# A minibinder against a MarR family regulator

The starting design is an 83-residue helical minibinder that lays its second and third helices against a MarR family transcriptional regulator from Exiguobacterium.

Target sequence: MTETNTNRAREMMQSFWRVQRVLIRLMHQTAQQNDLTLPQLHGLMMLNEQGAITQKELVQRTRMPKSTLSQSLDGLVEKGLIRRDINPDNRREVVLTIDQSGKRLIEEIERQEEGTEYQLNQILSRLDEDTYHHMITAHQHIADGLNEGLTDCEGVFRHD

Starting design: GLKEEVEEIIKELKELVESGEDKAKAFELSFKGFEKAEAWMYQLDEDYLTKGSKADKKEFRRKLNEAVRAYEELLELHIELLK

Folding the sequences together gives this model.
């Protein structure tokens, strides 16, 4: 009990921010190496995972300024990495779809030894399965608990 | 602009961390620093994207790396406040 009576909240926050410091540098470097801005890389990665997403939903999921996101998407379309189409079932809705060239670029980025995903996978591969899963589960518990606290306080979001 | 604001925040934050005084102000200042540095990076992104094919990629990378390093310094100072 006394060993666990150190300030765990401070330890956890310090650990998180140390990881974030390195990640933000690696992510910007990865984007720059591939002639993208980081907003462009994030948008491309989201589209690769989703296949297709409405532009409205993409705006809601990111915390980027709307102008930054809009310009980023325009650039991705100009590069031929994504397509922008009118939803045939709802003409007021814009659907974003990753192009095959965009998928190939993401695959290249994943293989770059200097890239964020490659570096993370190398580090994580050293963890046994139980350690990895416990780590992910613990992060989810923390995220859920912090979000629940904000909601319970007012019954609505307090967090911007 | 945003670069100068971030640089002033870092300077003041270093002084507060070094003295150990006024931790509440130091925490507030560090969070303001994060906000300003993030805005600075987004502004650099937007400036670059607006220029399209006329953009100077090397200059953009240099400026963005400068902003990222400033953000990293703010994180280091914030971590020191937690000790």
């Amino acid at each position: 009990m006394t060993e666990t009576n150190t300030n765990r909240a401070r330890e956890m926050m310090q650990s998180f921010w140390r990881v974030q410091r390195v990640l933000i540098r690696l992510m910007h470097q990865t984007a720059q190496q591939n002639d993208l801005t980081l907003p462009q890389l994030h948008g491309l990665m989201m589209l690769n995972e989703q296949g297709a997403i409405t532009q409205k939903e993409l705006v809601q999921r990111t915390r980027m300024p709307k102008s930054t996101l809009s310009q980023s998407l325009d650039g991705l379309v100009e590069k031929g990495l994504i397509r922008r189409d009118i939803n045939p079932d709802n003409r007021r809705e814009v659907v974003l779809t990753i192009d095959q060239s965009g998928k190939r670029l993401i695959e290249e980025i994943e293989r770059q030894e200097e890239g964020t995903e490659y570096q993370l996978n190398q580090i994580l591969s050293r963890l046994d399965e139980d350690t990895y899963h416990h780590m992910i589960t613990a992060h989810q518990h923390i995220a859920d608990g912090l979000n629940e606290g904000l909601t319970d306080c007012e019954g609505v979001f307090r967090h911007d | 602009g945003l670069k100068e604001e971030v640089e002033e925040i870092i300077k003041e934050l270093k002084e507060l961390v070094e003295s150990g005084e006024d931790k509440a102000k130091a925490f507030e200042l560090s969070f303001k620093g994060f906000e300003k540095a993030e805005a600075w990076m987004y502004q650099l992104d937007e400036d670059y994207l607006t220029k399209g094919s006329k953009a100077d990629k090397k200059e953009f990378r240099r400026k963005l790396n400068e902003a990222v390093r400033a953000y990293e310094e703010l994180l280091e100072l914030h971590i020191e406040l937690l000790k």

Binder helix 2 lies by the target's Thr37, Pro39 and the stretch from Met64 to Gln71, while helix 3 follows the target from Met13 to Asp35. All structures and binding changes here are computed predictions, unconfirmed by measurement. Each candidate makes one swap in the parent sequence, meaning the best binder design so far, and is compared with it.

## The helix 2 patch and Leu75 of the binder

How does predicted affinity change with Tyr42Gly?

It falls. In helix 2, Tyr42 rests against the target's Pro39, Met64, Pro65 and Thr68. Glycine has no side chain to cover this largely nonpolar patch and may also loosen the helix, though the candidate cannot be placed reliably on the target.

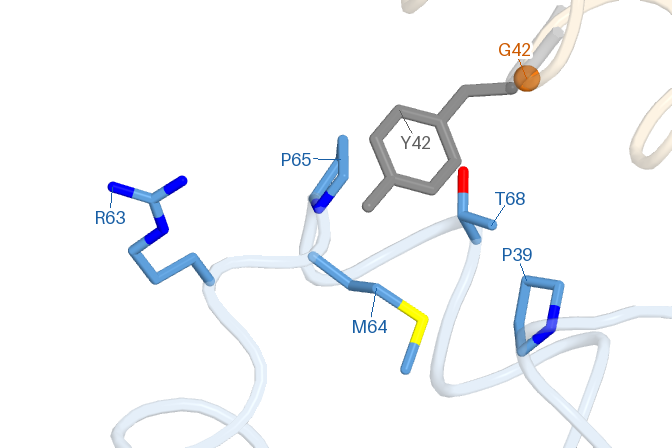
Tyr42Gly, with the old side chain in gray, the new residue in orange and the target's Pro39, Met64, Pro65 and Thr68 in blue. These views use one predicted model apiece and draw its polar contacts as dashes; the text counts only contacts that most of the models share.

Would the Leu75Trp candidate outcompete the parent sequence for the target?

No, it is predicted to lose. Leu75, in helix 3, sits against the target's Trp17 and Arg21. No dependable bound structure emerges with tryptophan, whose double ring may be too large for the space leucine fills.

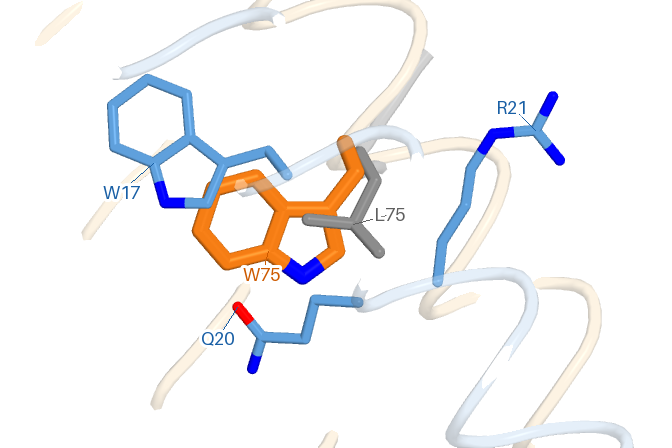
Leu75Trp beside the target's Trp17, Gln20 and Arg21.

Does Glu46Gly reduce binding to the target?

Yes, predicted binding drops. Glu46 in helix 2 hydrogen-bonds to the target's Ser67 and Thr68, including the Thr68 backbone. The candidate's placement is uncertain, but glycine lacks the carboxylate that makes these bonds, which probably explains the loss.

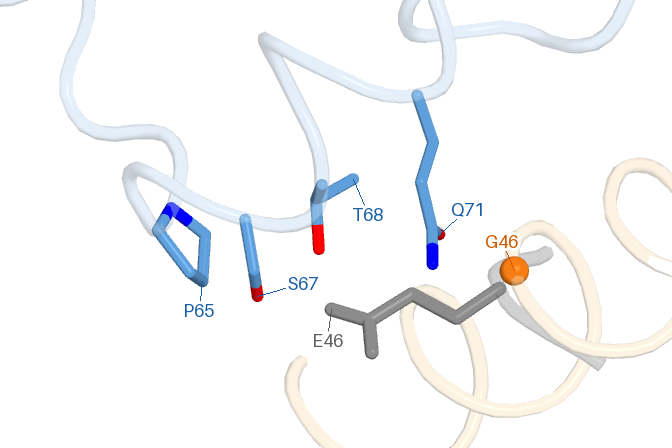
Glu46Gly near the target's Ser67, Thr68 and Gln71.

Does the Thr50Arg candidate bind more tightly than the parent sequence?

Yes, it is predicted to, and the swap is carried forward. Threonine and arginine alike only graze the target's Gln71 from this helix 2 position, so the contacts do not explain the gain.

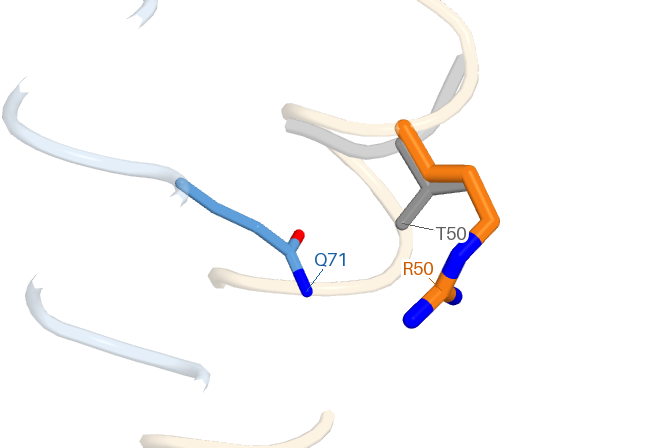
Thr50Arg next to the target's Gln71.

Might the Tyr42Glu candidate be expected to bind more poorly?

Yes, much poorer binding is expected. The binder's tyrosine covers the target's Pro39, Pro65 and Thr68, and the glutamate version has no trustworthy placement. Together with the glycine result, this suggests that the patch favors a large, uncharged side chain.

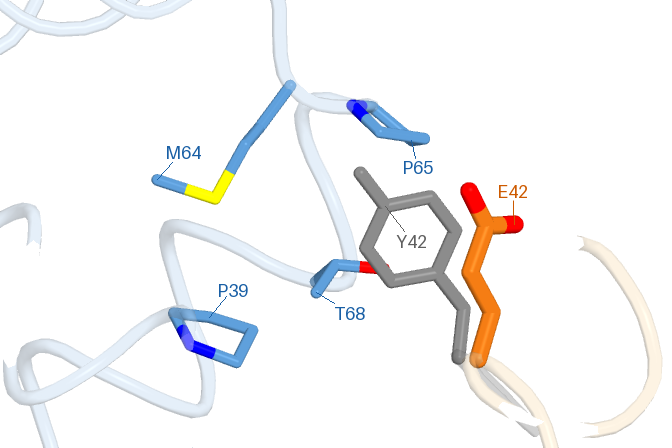
Tyr42Glu among the target's Pro39, Met64, Pro65 and Thr68.

Does binding survive Glu46Lys intact?

No, predicted binding weakens sharply. Glutamate accepts hydrogen bonds from the target's Ser67 and Thr68 and leans on Gln71. Lysine's charged amine can only donate, so, like glycine, it probably cannot fill that role. How this candidate would sit is unresolved.

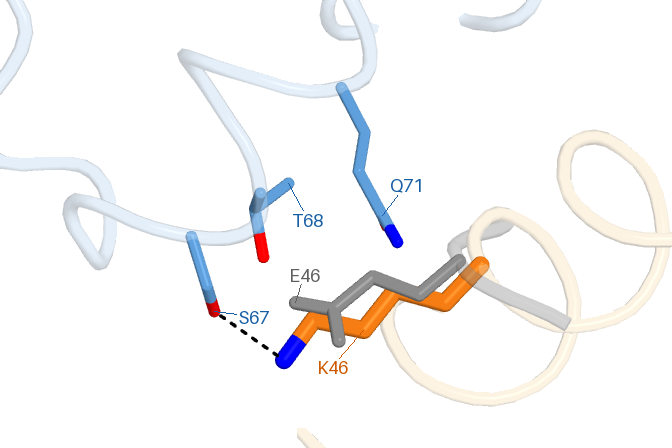
Glu46Lys facing the target's Ser67, Thr68 and Gln71.

## Helix 3 beside the target's Trp17 and Arg21

What happens to predicted affinity with Ile79Tyr?

It falls steeply. The binder's Ile79 makes a nonpolar contact with the target's Trp17. Tyrosine gives no reliable complex, and, as at position 75, a bulky ring may crowd a site that suits an aliphatic side chain.

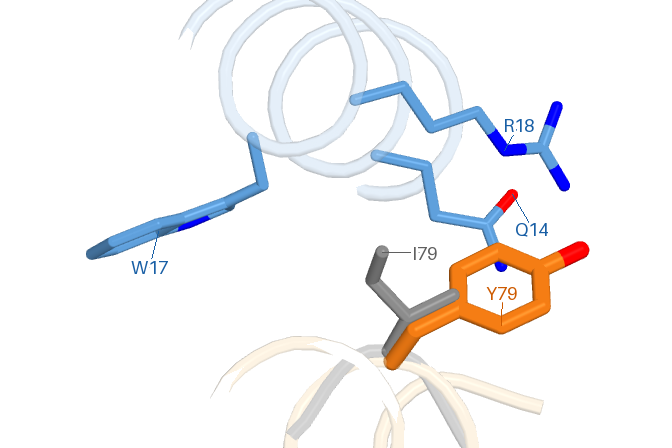
Ile79Tyr laid onto the earlier design's pose, with the target's Gln14, Trp17 and Arg18.

Would the Glu72Lys candidate beat the parent sequence in competition for the target?

No, it is predicted to lose by a wide margin. The binder's Glu72 lies against the target's Arg21 and forms a salt bridge with Arg25. Lysine would bring a positive charge to these arginines, making repulsion a likely cause, although no dependable structure shows it.

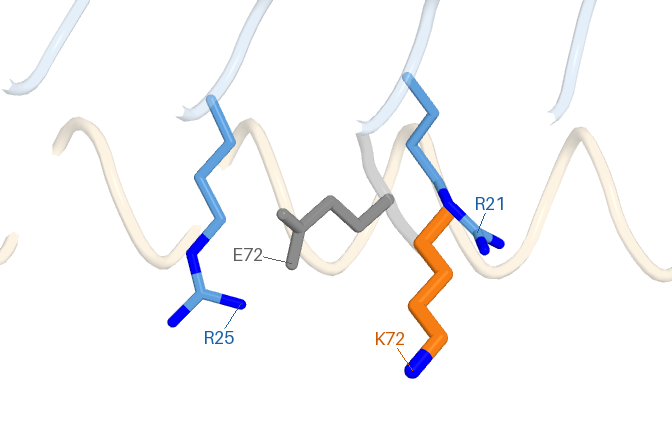
Glu72Lys by the target's Arg21 and Arg25.

Does Glu76Asp reduce binding?

No, it increases predicted binding, and Asp76 joins the parent sequence. Glutamate here forms a salt bridge with the target's Arg21. Aspartate keeps that bridge and also nestles against the arginine. Being one carbon shorter, it may hold the same charge in a snugger, less mobile arrangement.

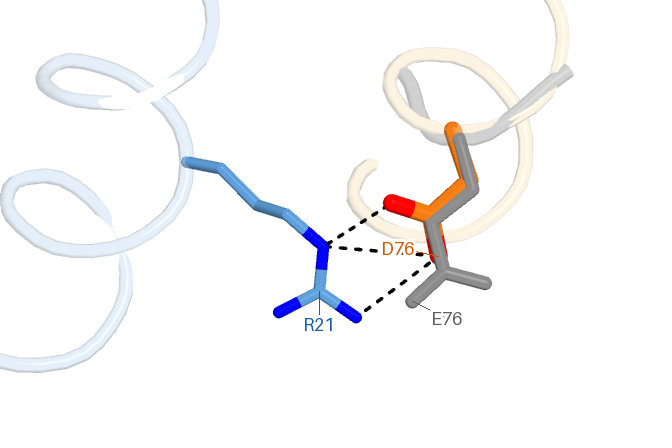
Glu76Asp alongside the target's Arg21.

## Around the target's Thr37 and Arg25

Does the Leu49Ala candidate hold the target more tightly than the parent sequence?

No, computed binding is far weaker. From helix 2, Leu49 spans the target's Thr37 and Gln71, whereas alanine reaches only Gln71. The binder's Lys23 is also no longer close to the like-charged Arg10 of the target, but any relief is apparently outweighed by the lost packing.

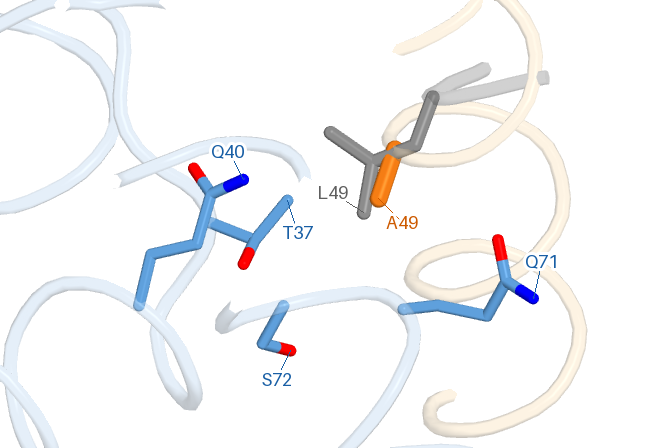
Leu49Ala amid the target's Thr37, Gln40, Gln71 and Ser72.

Might Arg69Thr be expected to make binding poorer?

No, better binding is expected, and the swap is kept. Arg69 in helix 3 has no lasting contact with the target, while threonine hydrogen-bonds to the target's Arg25. Nearby, the binder's Val68 gains contact with that arginine, and its Glu72 gains a salt bridge to the target's Arg21. Removing a positive charge beside this basic surface may also help.

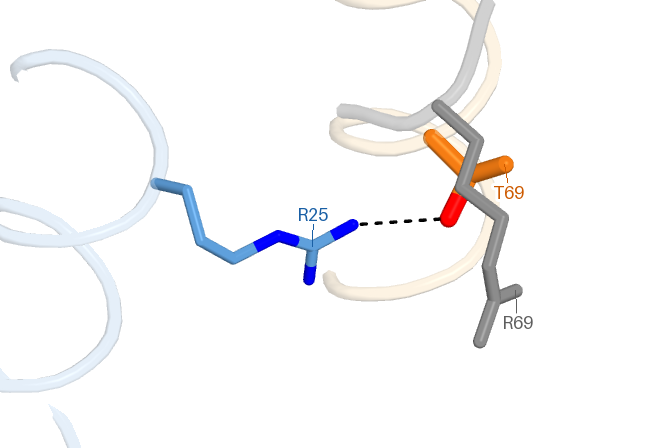
Arg69Thr near the target's Arg25.

Does binding come through Phe60Asn intact?

No, it is predicted to weaken greatly. Phe60 in helix 3 only brushes the target's Thr37, and asparagine makes no persistent contact. That small difference hardly explains so large a loss. Perhaps the ring supports the binder's own fold.

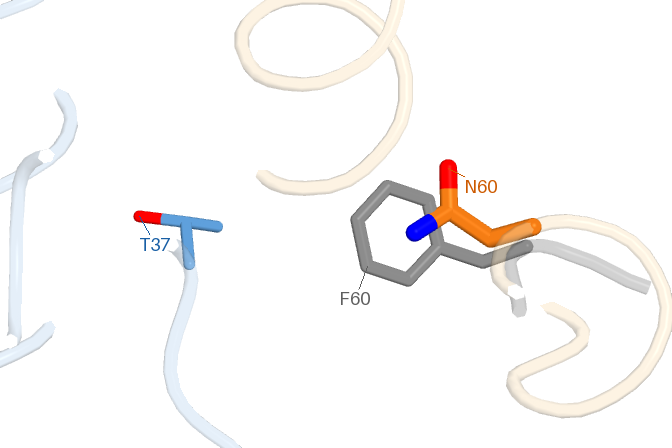
Phe60Asn beside the target's Thr37.

## Helix 3 along the target's Arg21, Arg25 and His28

How does predicted affinity respond to Leu64Phe?

It drops a long way. The binder's Leu64 fits against the target's His28 and Gln32. A broad, rigid phenyl ring may not fit there, though the candidate's position is too uncertain to show a clash.

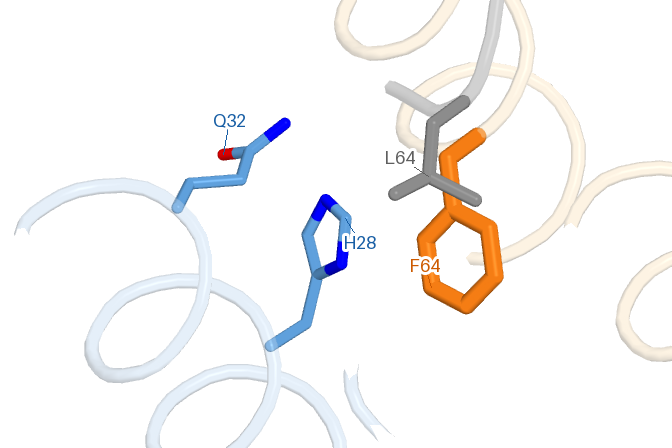
Leu64Phe with the target's His28 and Gln32.

Would the Glu72Met candidate outcompete the parent sequence?

No, it is predicted to fall far behind. Methionine still lies against the target's Arg21 and Arg25, but glutamate's salt bridges to them are gone. Elsewhere, the binder's Phe34 loses contact with the target's Trp17. Filling the space without supplying the charge appears insufficient.

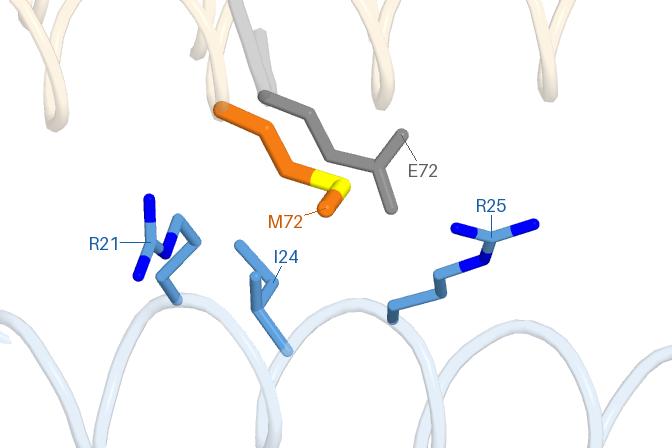
Glu72Met among the target's Arg21, Ile24 and Arg25.

Does Leu64Ile reduce binding to the target?

No, modelled binding increases, and Ile64 is carried forward. Isoleucine keeps leucine's contact with the target's His28 and gives up Gln32. Over in helix 2, Glu46 gains a hydrogen bond to the target's Gln71, and the binder's Tyr48 meets the target's Thr37. Unlike phenylalanine, isoleucine changes shape without adding bulk, which may let the whole binder settle better.

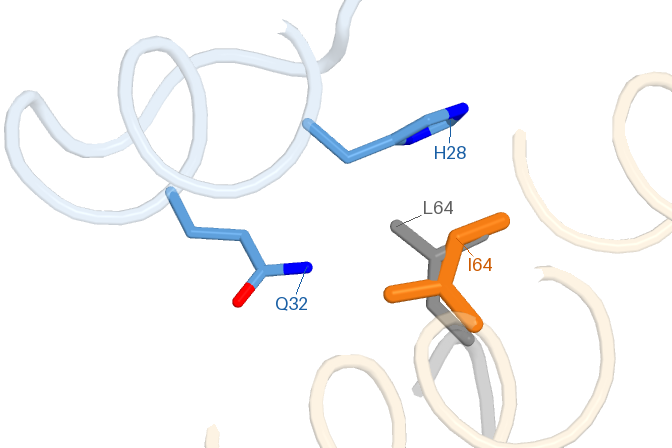
Leu64Ile by the target's His28 and Gln32.

Does the Glu72Tyr candidate bind more tightly than the parent sequence?

No, predicted binding is much weaker. A neutral tyrosine cannot replace glutamate's salt bridges to the target's Arg21 and Arg25, and no convincing complex emerges. As with lysine and methionine, the missing negative charge is a likely cause.

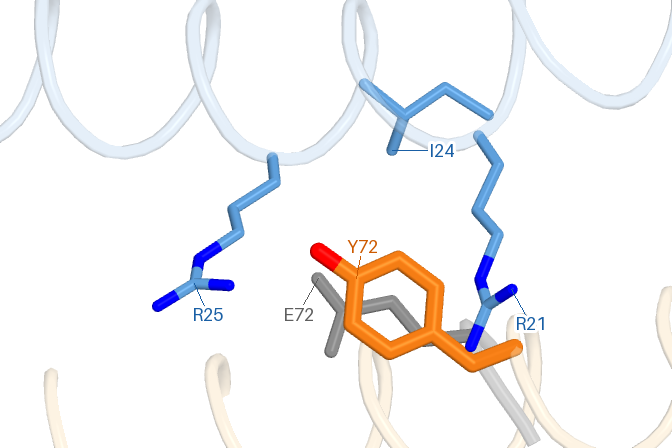
Glu72Tyr facing the target's Arg21, Ile24 and Arg25.

Might the Glu72Asp candidate be expected to bind more poorly?

Yes, far poorer binding is expected. Aspartate keeps the salt bridge to the target's Arg21 and adds a backbone hydrogen bond to it, but loses Arg25. The binder's Ile79 and Leu82 gain contact with the target's Gln14 and Trp17, respectively. Meanwhile its Phe34 leaves that tryptophan, and its Arg61 loses bonds to the target's Gln32 backbone and Asp35. Position 72 thus seems to need glutamate's reach as well as its charge.

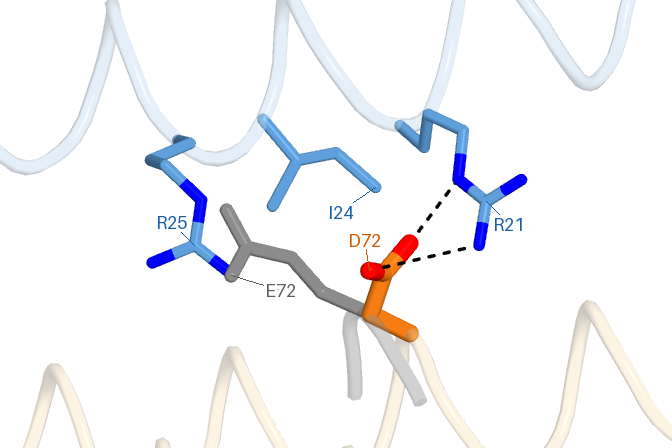
Glu72Asp near the target's Arg21, Ile24 and Arg25.

## The whole interface

The best design of the series carries Thr50Arg, Leu64Ile, Arg69Thr and Glu76Asp, and it is predicted to bind far better than the starting design, through a confidently modelled interface.

Its sequence: GLKEEVEEIIKELKELVESGEDKAKAFELSFKGFEKAEAWMYQLDEDYLRKGSKADKKEFRRKINEAVTAYEELLDLHIELLK

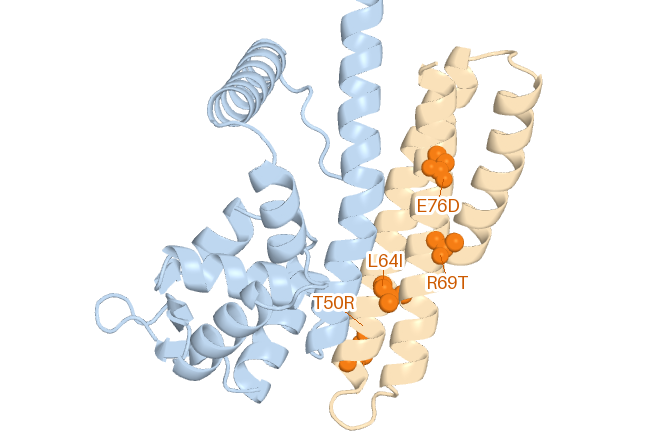
The whole complex, with the target in pale blue, the binder in pale orange and the side chains that differ from the start as orange spheres.

What does this target want from a binder?

Along binder helix 3, the predictions favor acidic and polar partners for the target's Arg21 and Arg25: glutamate at 72, the shorter aspartate at 76 and a hydrogen-bonding threonine at 69. Aliphatic side chains suit the flanks, with Ile64 on the target's His28, and Leu75 and Ile79 on its Trp17.

On helix 2, they favor tyrosine at 42 over the target's prolines, glutamate at 46 to bond with its Ser67, Thr68 and Gln71, and leucine at 49 to reach its Thr37. The binder's Arg50 and Phe60 are also preferred, for reasons the contacts leave unclear.

The predictions argue against trimming the side chains at 42, 46 or 49, putting an acid at 42 or a lysine at 46, and introducing large rings at 64, 75 or 79. At 72, they disfavor reversing the charge, removing it or shortening its reach.